# Substitutions in a minibinder directed at a PAS domain-containing protein

The binder covers a surface formed by a short helix and the loops and strands around it, where hydrophobic side chains lie among several basic ones. This surface belongs to a PAS domain-containing protein from Bradyrhizobium sediminis.

Target sequence: MDGFPVRYHDQFTSQGMRCVQQVSLLKLWERLRGSQELPQFSTLAAEDISRSVDKLSICEVVDTGSEPRFRIVKSGAQFERMYPERRVGQFLDETLSPAIRDQALEHYRRVVAIRQPSFSFTAVRKDDGPIIRYERLLLPFACDGSHVGRIVGVITLFSEENGFDASDVTSGQIIEL

Starting minibinder, 67 residues: MDLDEQLERIKDAALESDEDPDVIGFAALRRAKEKGLLSSRERRFMAVNYLFPTEEEADRALAEVDE

Co-folded model of the target and the binder:
Amino acid sequence: MDGFPVRYHDQFTSQGMRCVQQVSLLKLWERLRGSQELPQFSTLAAEDISRSVDKLSICEVVDTGSEPRFRIVKSGAQFERMYPERRVGQFLDETLSPAIRDQALEHYRRVVAIRQPSFSFTAVRKDDGPIIRYERLLLPFACDGSHVGRIVGVITLFSEENGFDASDVTSGQIIEL
Amino acid sequence: MDLDEQLERIKDAALESDEDPDVIGFAALRRAKEKGLLSSRERRFMAVNYLFPTEEEADRALAEVDE
């Protein structure tokens, strides 16, 4: 462990998730899943996610024979503000900042393994700047079988202080609260 | 403070309700203002970060509730 704890909340009613839009998307995931182990990505309509599009990322899970890689297939404006060089078609490990890369990849890999929604939050701060709360909900989907083929990620970034620069998240350090 | 309490209350309502998320968000803002539970700044913080999908929609909702 590199000294910066990361907490994962795997339950739909976990104490960490408070965003109504994330709760709404989690409930949608459950409806699409029904009695199956995973919902099929093909049942997720563009209308279902249109209101969250700015905060949403969709990745294809690419099996490499060892650790999976995650190819970006859709990226919302919030991610582009955080990562101006980010492009559809790239892998997450190529776009994530060093500060959050390991934490984010671990969370994506966890979702592939548990095959259930997972929520994570961390705190980030650059120098003496505001503490930024970074919340991520990951929703796994199957594409044509029982394996996780797509992951829909929804983020919320905020600070209790006035304003912050999105680049402070990517150049800052994860802190323990 | 009252903000943390209101956020937990809203999360519980969203989990238990079949209501449209927008209805839940408006109700939360209206209740917080009418009962004096949150300041104008706190209501905006809640609307932007927790209740509505965009800042534009949050500000529109706040304008309607705050008059």

All structures and outcomes are computed rather than measured, with each effect taken from a comparison of predicted interfaces. Each trial modifies the current lead, the best design up to that point, and is compared with it. Substitutions always refer to the binder.

## Trial 1: L7I and P53A

With L7I and P53A, the binder may well bind the target more avidly. Position 7, in helix 1, still rests against target R18, and loop position 53 still meets target Q21 and R51. Elsewhere, binder A14 reaches target V20 and binder D22 gains a hydrogen bond to target Q21. A more flexible loop may let the binder settle, although the two effects cannot be separated. Both substitutions are carried forward.

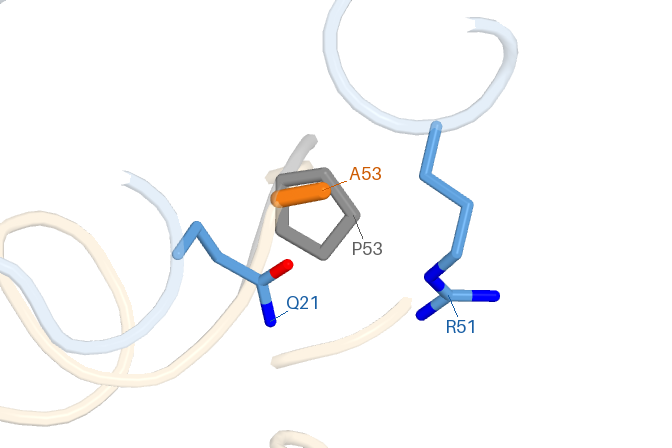
P53A beside target Q21 and R51, with the old side chain in gray, the new one in orange and target residues in blue. Throughout, dashed lines are the polar contacts of just the one model drawn; the discussion ignores those that don't recur across predictions.

## Trial 2: D18Q

D18Q weakens predicted binding to the target. The loop aspartate only grazes target K27, and glutamine makes no lasting contact. The hydrogen bond from binder D22 to target Q21 also disappears. A negative charge near the lysine may be useful even without close contact. The current lead is retained.

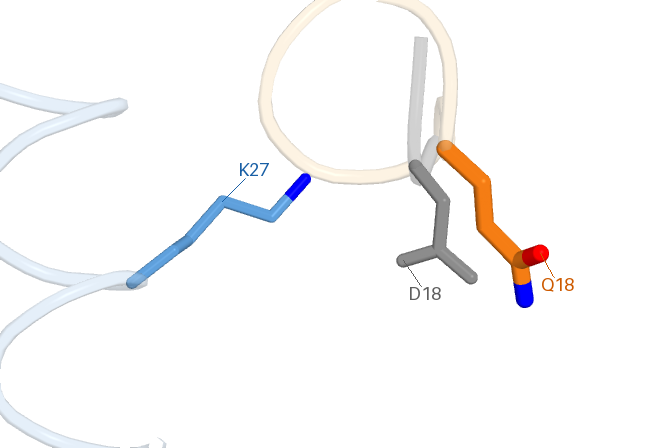
D18Q and target K27.

## Trial 3: P21Y

Against the target, the P21Y variant is predicted to perform worse than the current lead. The proline in helix 2 sits against target Q21 and S24. Tyrosine keeps these contacts, adds target V20 and hydrogen bonds to target R51. However, binder D22 and L51 lose their hydrogen bonds to target Q21, and binder A53 loses touch with it. The larger ring seems to gain contacts at its neighbours' expense, and it is not kept.

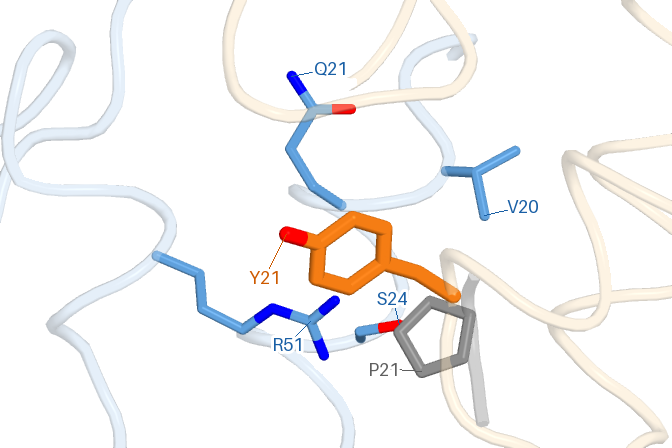
P21Y among target V20, Q21, S24 and R51.

## Trial 4: I7S and F52P

With I7S and F52P, the binder is expected to bind the target far less avidly, and it cannot be placed reliably. Serine removes most of the hydrophobic side chain that lies against target R18. Binder F52 only brushes target Q21 and K55, but a proline in this loop could distort the adjacent backbone, where binder L51 hydrogen bonds to target Q21. Either change could be responsible, and both are dropped.

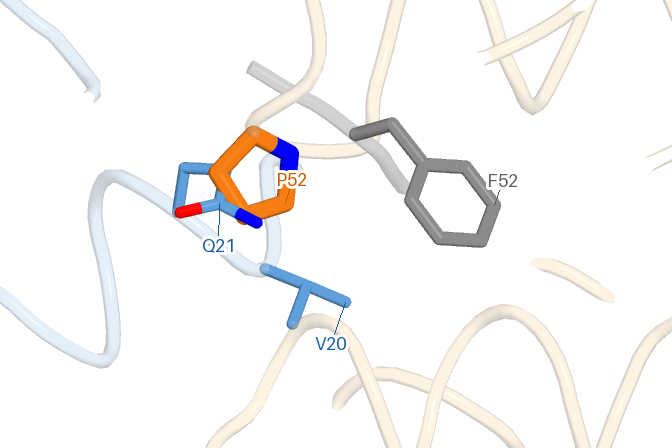
F52P near target V20 and Q21, with the variant laid onto the earlier design's pose.

## Trial 5: A14P

A14P greatly weakens predicted binding, leaving the binder's position uncertain. The alanine in helix 1 nestles against target V20 and V23, and its backbone hydrogen bonds to target K27. Proline lacks the amide hydrogen that a regular helix needs, and its ring probably disturbs this close fit. Alanine stays.

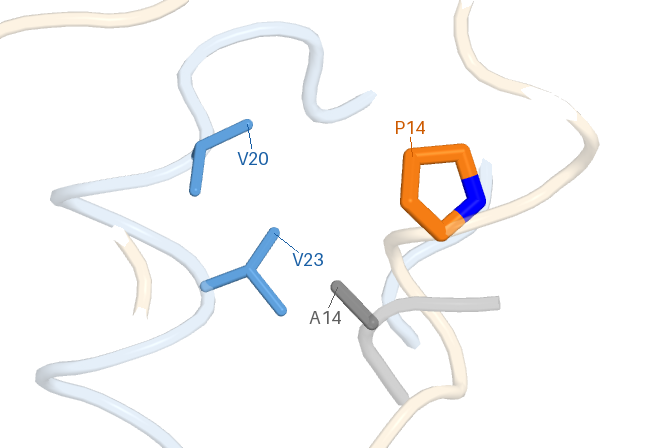
A14P beside target V20 and V23.

## Trial 6: N49D

The N49D variant is predicted to perform far worse than the current lead, with no dependable binding mode. Binder N49, in helix 3, lies against target F158. Aspartate has almost the same shape, so the likely difficulty is its charge, which is costly to shield from water beside an aromatic ring. The neutral asparagine is retained.

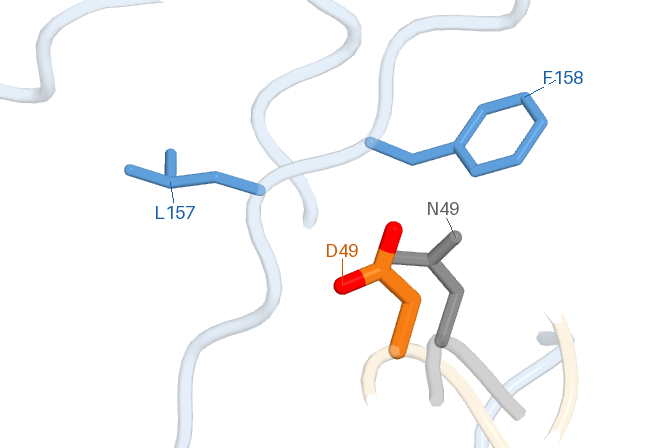
N49D next to target L157 and F158.

## Trial 7: L15F

With L15F, the binder may well hold the target more tightly. In the current lead, this helix 1 leucine touches target V23 and makes a backbone hydrogen bond to target K27. Phenylalanine preserves both and extends across target F12, T13, S14 and K27. The broad ring appears to fill a largely hydrophobic patch that leaves room to spare around leucine. The variant becomes the current lead.

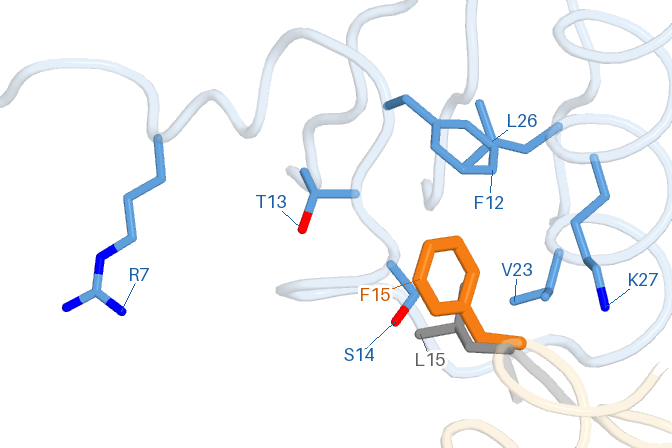
L15F with target F12, T13, S14, V23 and K27 among the surrounding residues.

## Trial 8: D18E, Y50F and F52A

Together, D18E, Y50F and F52A sharply weaken computed binding, and the complex is no longer well defined. Binder Y50, in helix 3, lies against target R18, C19 and F158, hydrogen bonds to R18 and pairs backbone to backbone with target V20. Phenylalanine keeps the ring but lacks the hydroxyl. Binder D18 and F52 contact the target only lightly, though they may support their loops. The lost hydroxyl is a plausible but untested cause, and all three changes are set aside.

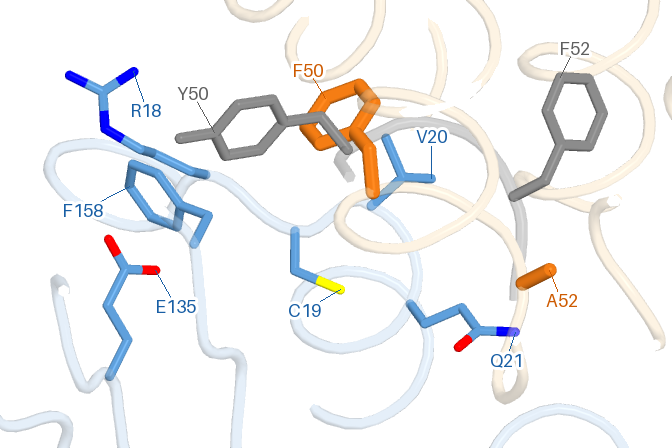
Y50F and F52A, with nearby target residues including R18, C19, V20, Q21 and F158.

## Trial 9: I7V, G36N and E57D

Against the target, the variant with I7V, G36N and E57D is predicted to outperform the current lead. Valine maintains the contact with target R18, while loop position 36 stays clear of the target. Shortening position 57, in helix 4, removes its salt bridge to target R51, but binder D20 now forms one with that arginine.

Binder K11 also gains a hydrogen bond to target S14, whereas binder A14 loses its bond to target K27 and binder Y50 leaves target C19. The benefit may come from this rearrangement, and no single substitution can be credited. All three are carried forward.

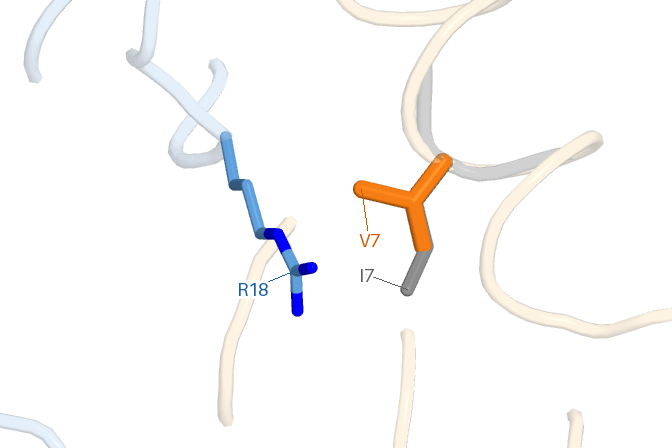
I7V against target R18.

## Trial 10: D20L, D22Y and A53N

With D20L, D22Y and A53N, the binder is expected to bind much less avidly, and its placement becomes unreliable. Binder D20, in a loop, and D22, in helix 2, both form salt bridges with target R51, and D22 also hydrogen bonds to target Q21. Leucine and tyrosine remove both charges, while asparagine adds bulk where binder A53 fits against the same target residues. Lost charge pairing is a likely contributor. The current lead stands.

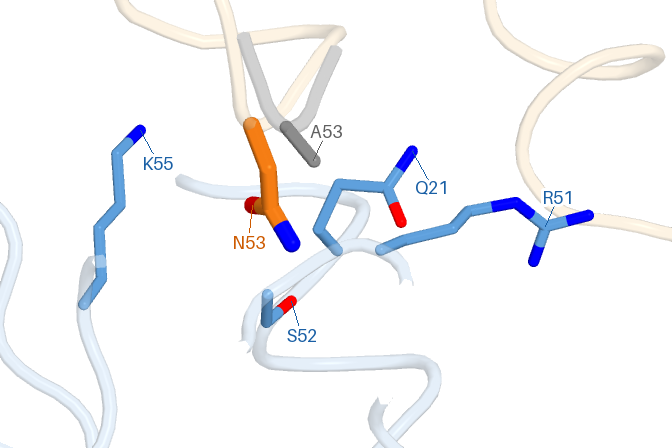
A53N near target Q21, R51, S52 and K55, with the variant laid onto the earlier design's pose.

## Trial 11: V7P and A14P

V7P with A14P severely weakens modelled binding and yields no trustworthy arrangement of the two proteins. The original side chains meet target R18 and V20, respectively, and both prolines probably disrupt helix 1. Because A14P alone has a similar effect in trial 5, little can be concluded about V7P. Neither is kept.

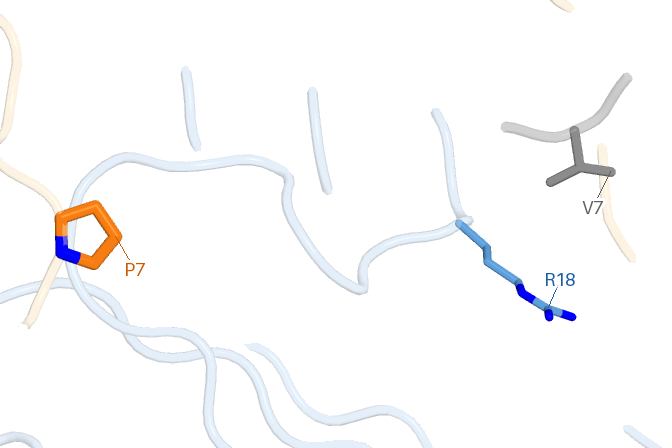
V7P beside target R18, with the variant laid onto the earlier design's pose.

## Trial 12: S17Q, P21I and Y50N

The variant with S17Q, P21I and Y50N is predicted to fare far worse than the current lead, with no clear position on the target. Loop residue S17 binds target K27 through its backbone, which glutamine could in principle also do. Isoleucine replaces the compact proline against target Q21 and S24, and asparagine removes the aromatic ring that meets target R18 and F158. The last two changes seem the likelier causes, but the effects are not separated. All are discarded.

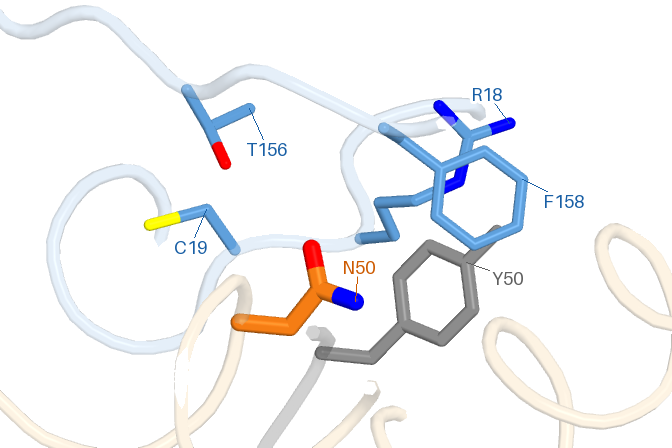
Y50N near target R18, C19, T156 and F158.

## Trial 13: P21H

With P21H, the binder may well bind the target far less avidly, and its orientation is left in doubt. Histidine, like tyrosine and isoleucine before it, replaces the proline facing target Q21 and S24. The results suggest that this spot suits a compact residue, and proline may also help to start helix 2. Size alone does not explain why histidine fares worse than tyrosine. Proline is retained.

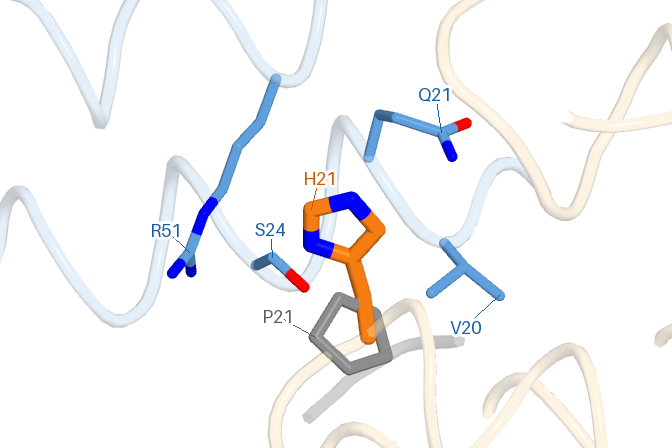
P21H among target V20, Q21, S24 and R51.

## Trial 14: D12E

D12E greatly weakens predicted binding to the target. The aspartate in helix 1 only skims target S14, and glutamate, with the same charge and an extra methylene group, makes no persistent contact. These contacts do not explain so large an effect. The substitution is not adopted.

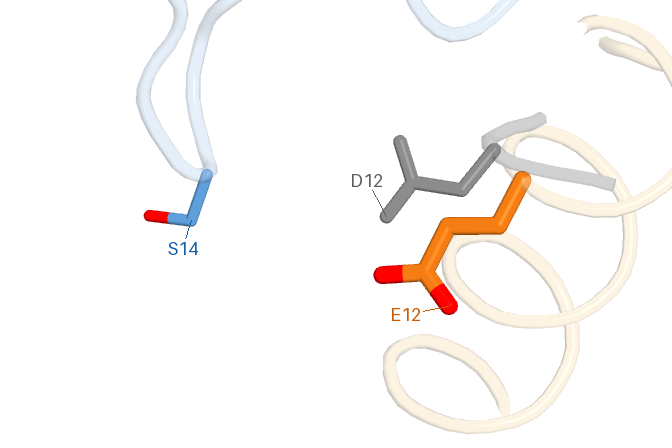
D12E and target S14.

## Trial 15: D4R, F15L and F45Y

Against the target, the variant with D4R, F15L and F45Y is expected to perform far worse than the current lead, and no reliable complex emerges. In helix 1, D4R removes a like charge near target E160 but turns a salt bridge with target R18 into a possible repulsion. F15L reverses the gain of trial 7, and F45Y adds a hydroxyl to the helix 3 ring lying against target S159 and E160. Each could contribute, and none is kept.

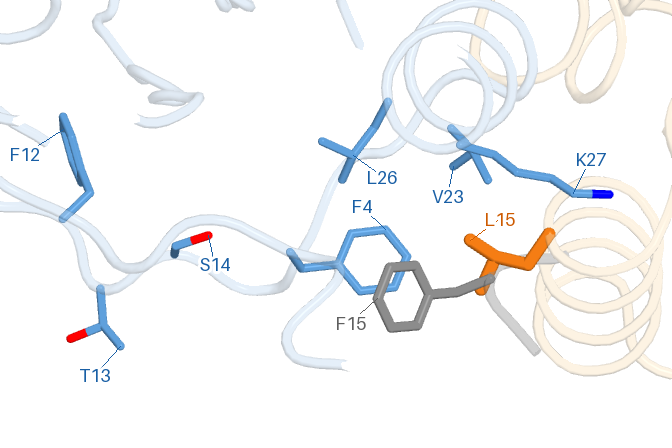
F15L with nearby target residues including F12, T13, S14, V23 and K27.

## Trial 16: A14N, D20E and D22E

With A14N, D20E and D22E, the binder is predicted to bind much less avidly. Asparagine keeps the contact with target V20, adds target V23 and forms hydrogen bonds involving target R18 and K27. Binder E20 preserves the salt bridge to target R51, but binder E22 loses its hold on both R51 and Q21 of the target.

The binder shifts as well: its L3 and D4 reach target F158 and its E8 pairs with target R18, while its K11 leaves target S14. The longer side chains may displace the binder, with the new contacts failing to compensate. The current lead is unchanged.

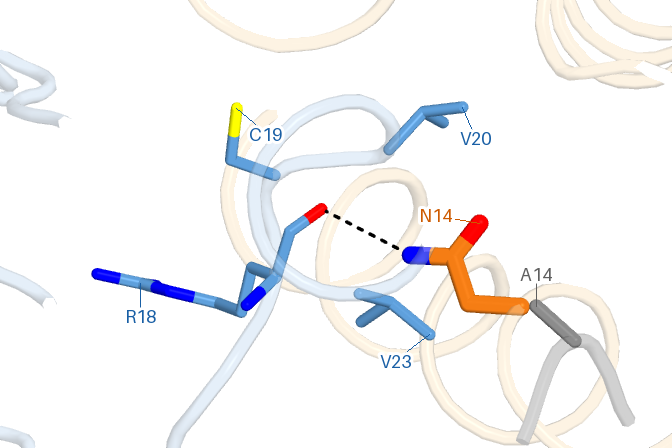
A14N beside target R18, C19, V20 and V23.

## The best design

The design from trial 9 is the best overall, carrying L7V, L15F, G36N, P53A and E57D relative to the start. It is predicted to bind far better than the starting design, and its interface is modelled with confidence.

Final sequence: MDLDEQVERIKDAAFESDEDPDVIGFAALRRAKEKNLLSSRERRFMAVNYLFATEEDADRALAEVDE

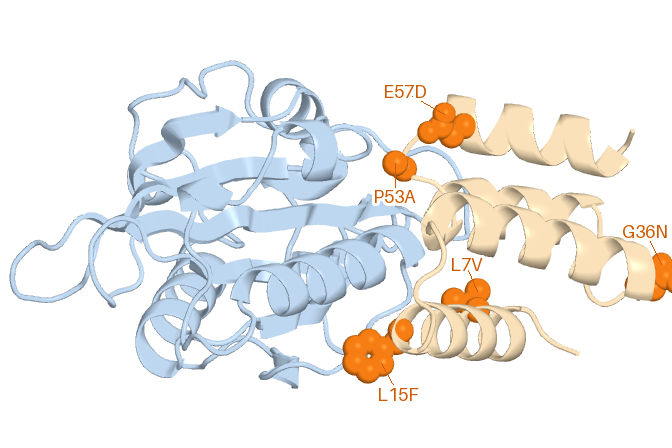
The whole final complex, with the target in pale blue, the binder in pale orange and side chains that differ from the start as orange spheres.

## What the target wants from a binder

The predictions favor phenylalanine at binder position 15, spread over target F12, T13, S14, V23 and K27, which is the only gain traced to a single substitution. Along the same helix, the best design has a small alanine at 14 against target V20, a lysine at 11 bonding to target S14, and an aliphatic residue at 7 and an aspartate at 4 against target R18.

Around target Q21 and R51, the predictions favor proline at binder position 21 and, on evidence from combined changes, alanine at 53 and aspartates at 20 and 22. Helix 3 supplies a neutral asparagine at 49 and a tyrosine at 50 against target F158, with F45 alongside and backbone hydrogen bonds from positions 50 and 51 to target V20 and Q21.

The changes to avoid are proline at binder position 14, a larger ring at 21 and a negative charge at 49. The aspartates at 12 and 18 are also best preserved despite their slight contacts. Added contacts appear to help only when the surrounding hydrogen bonds and salt bridges largely survive.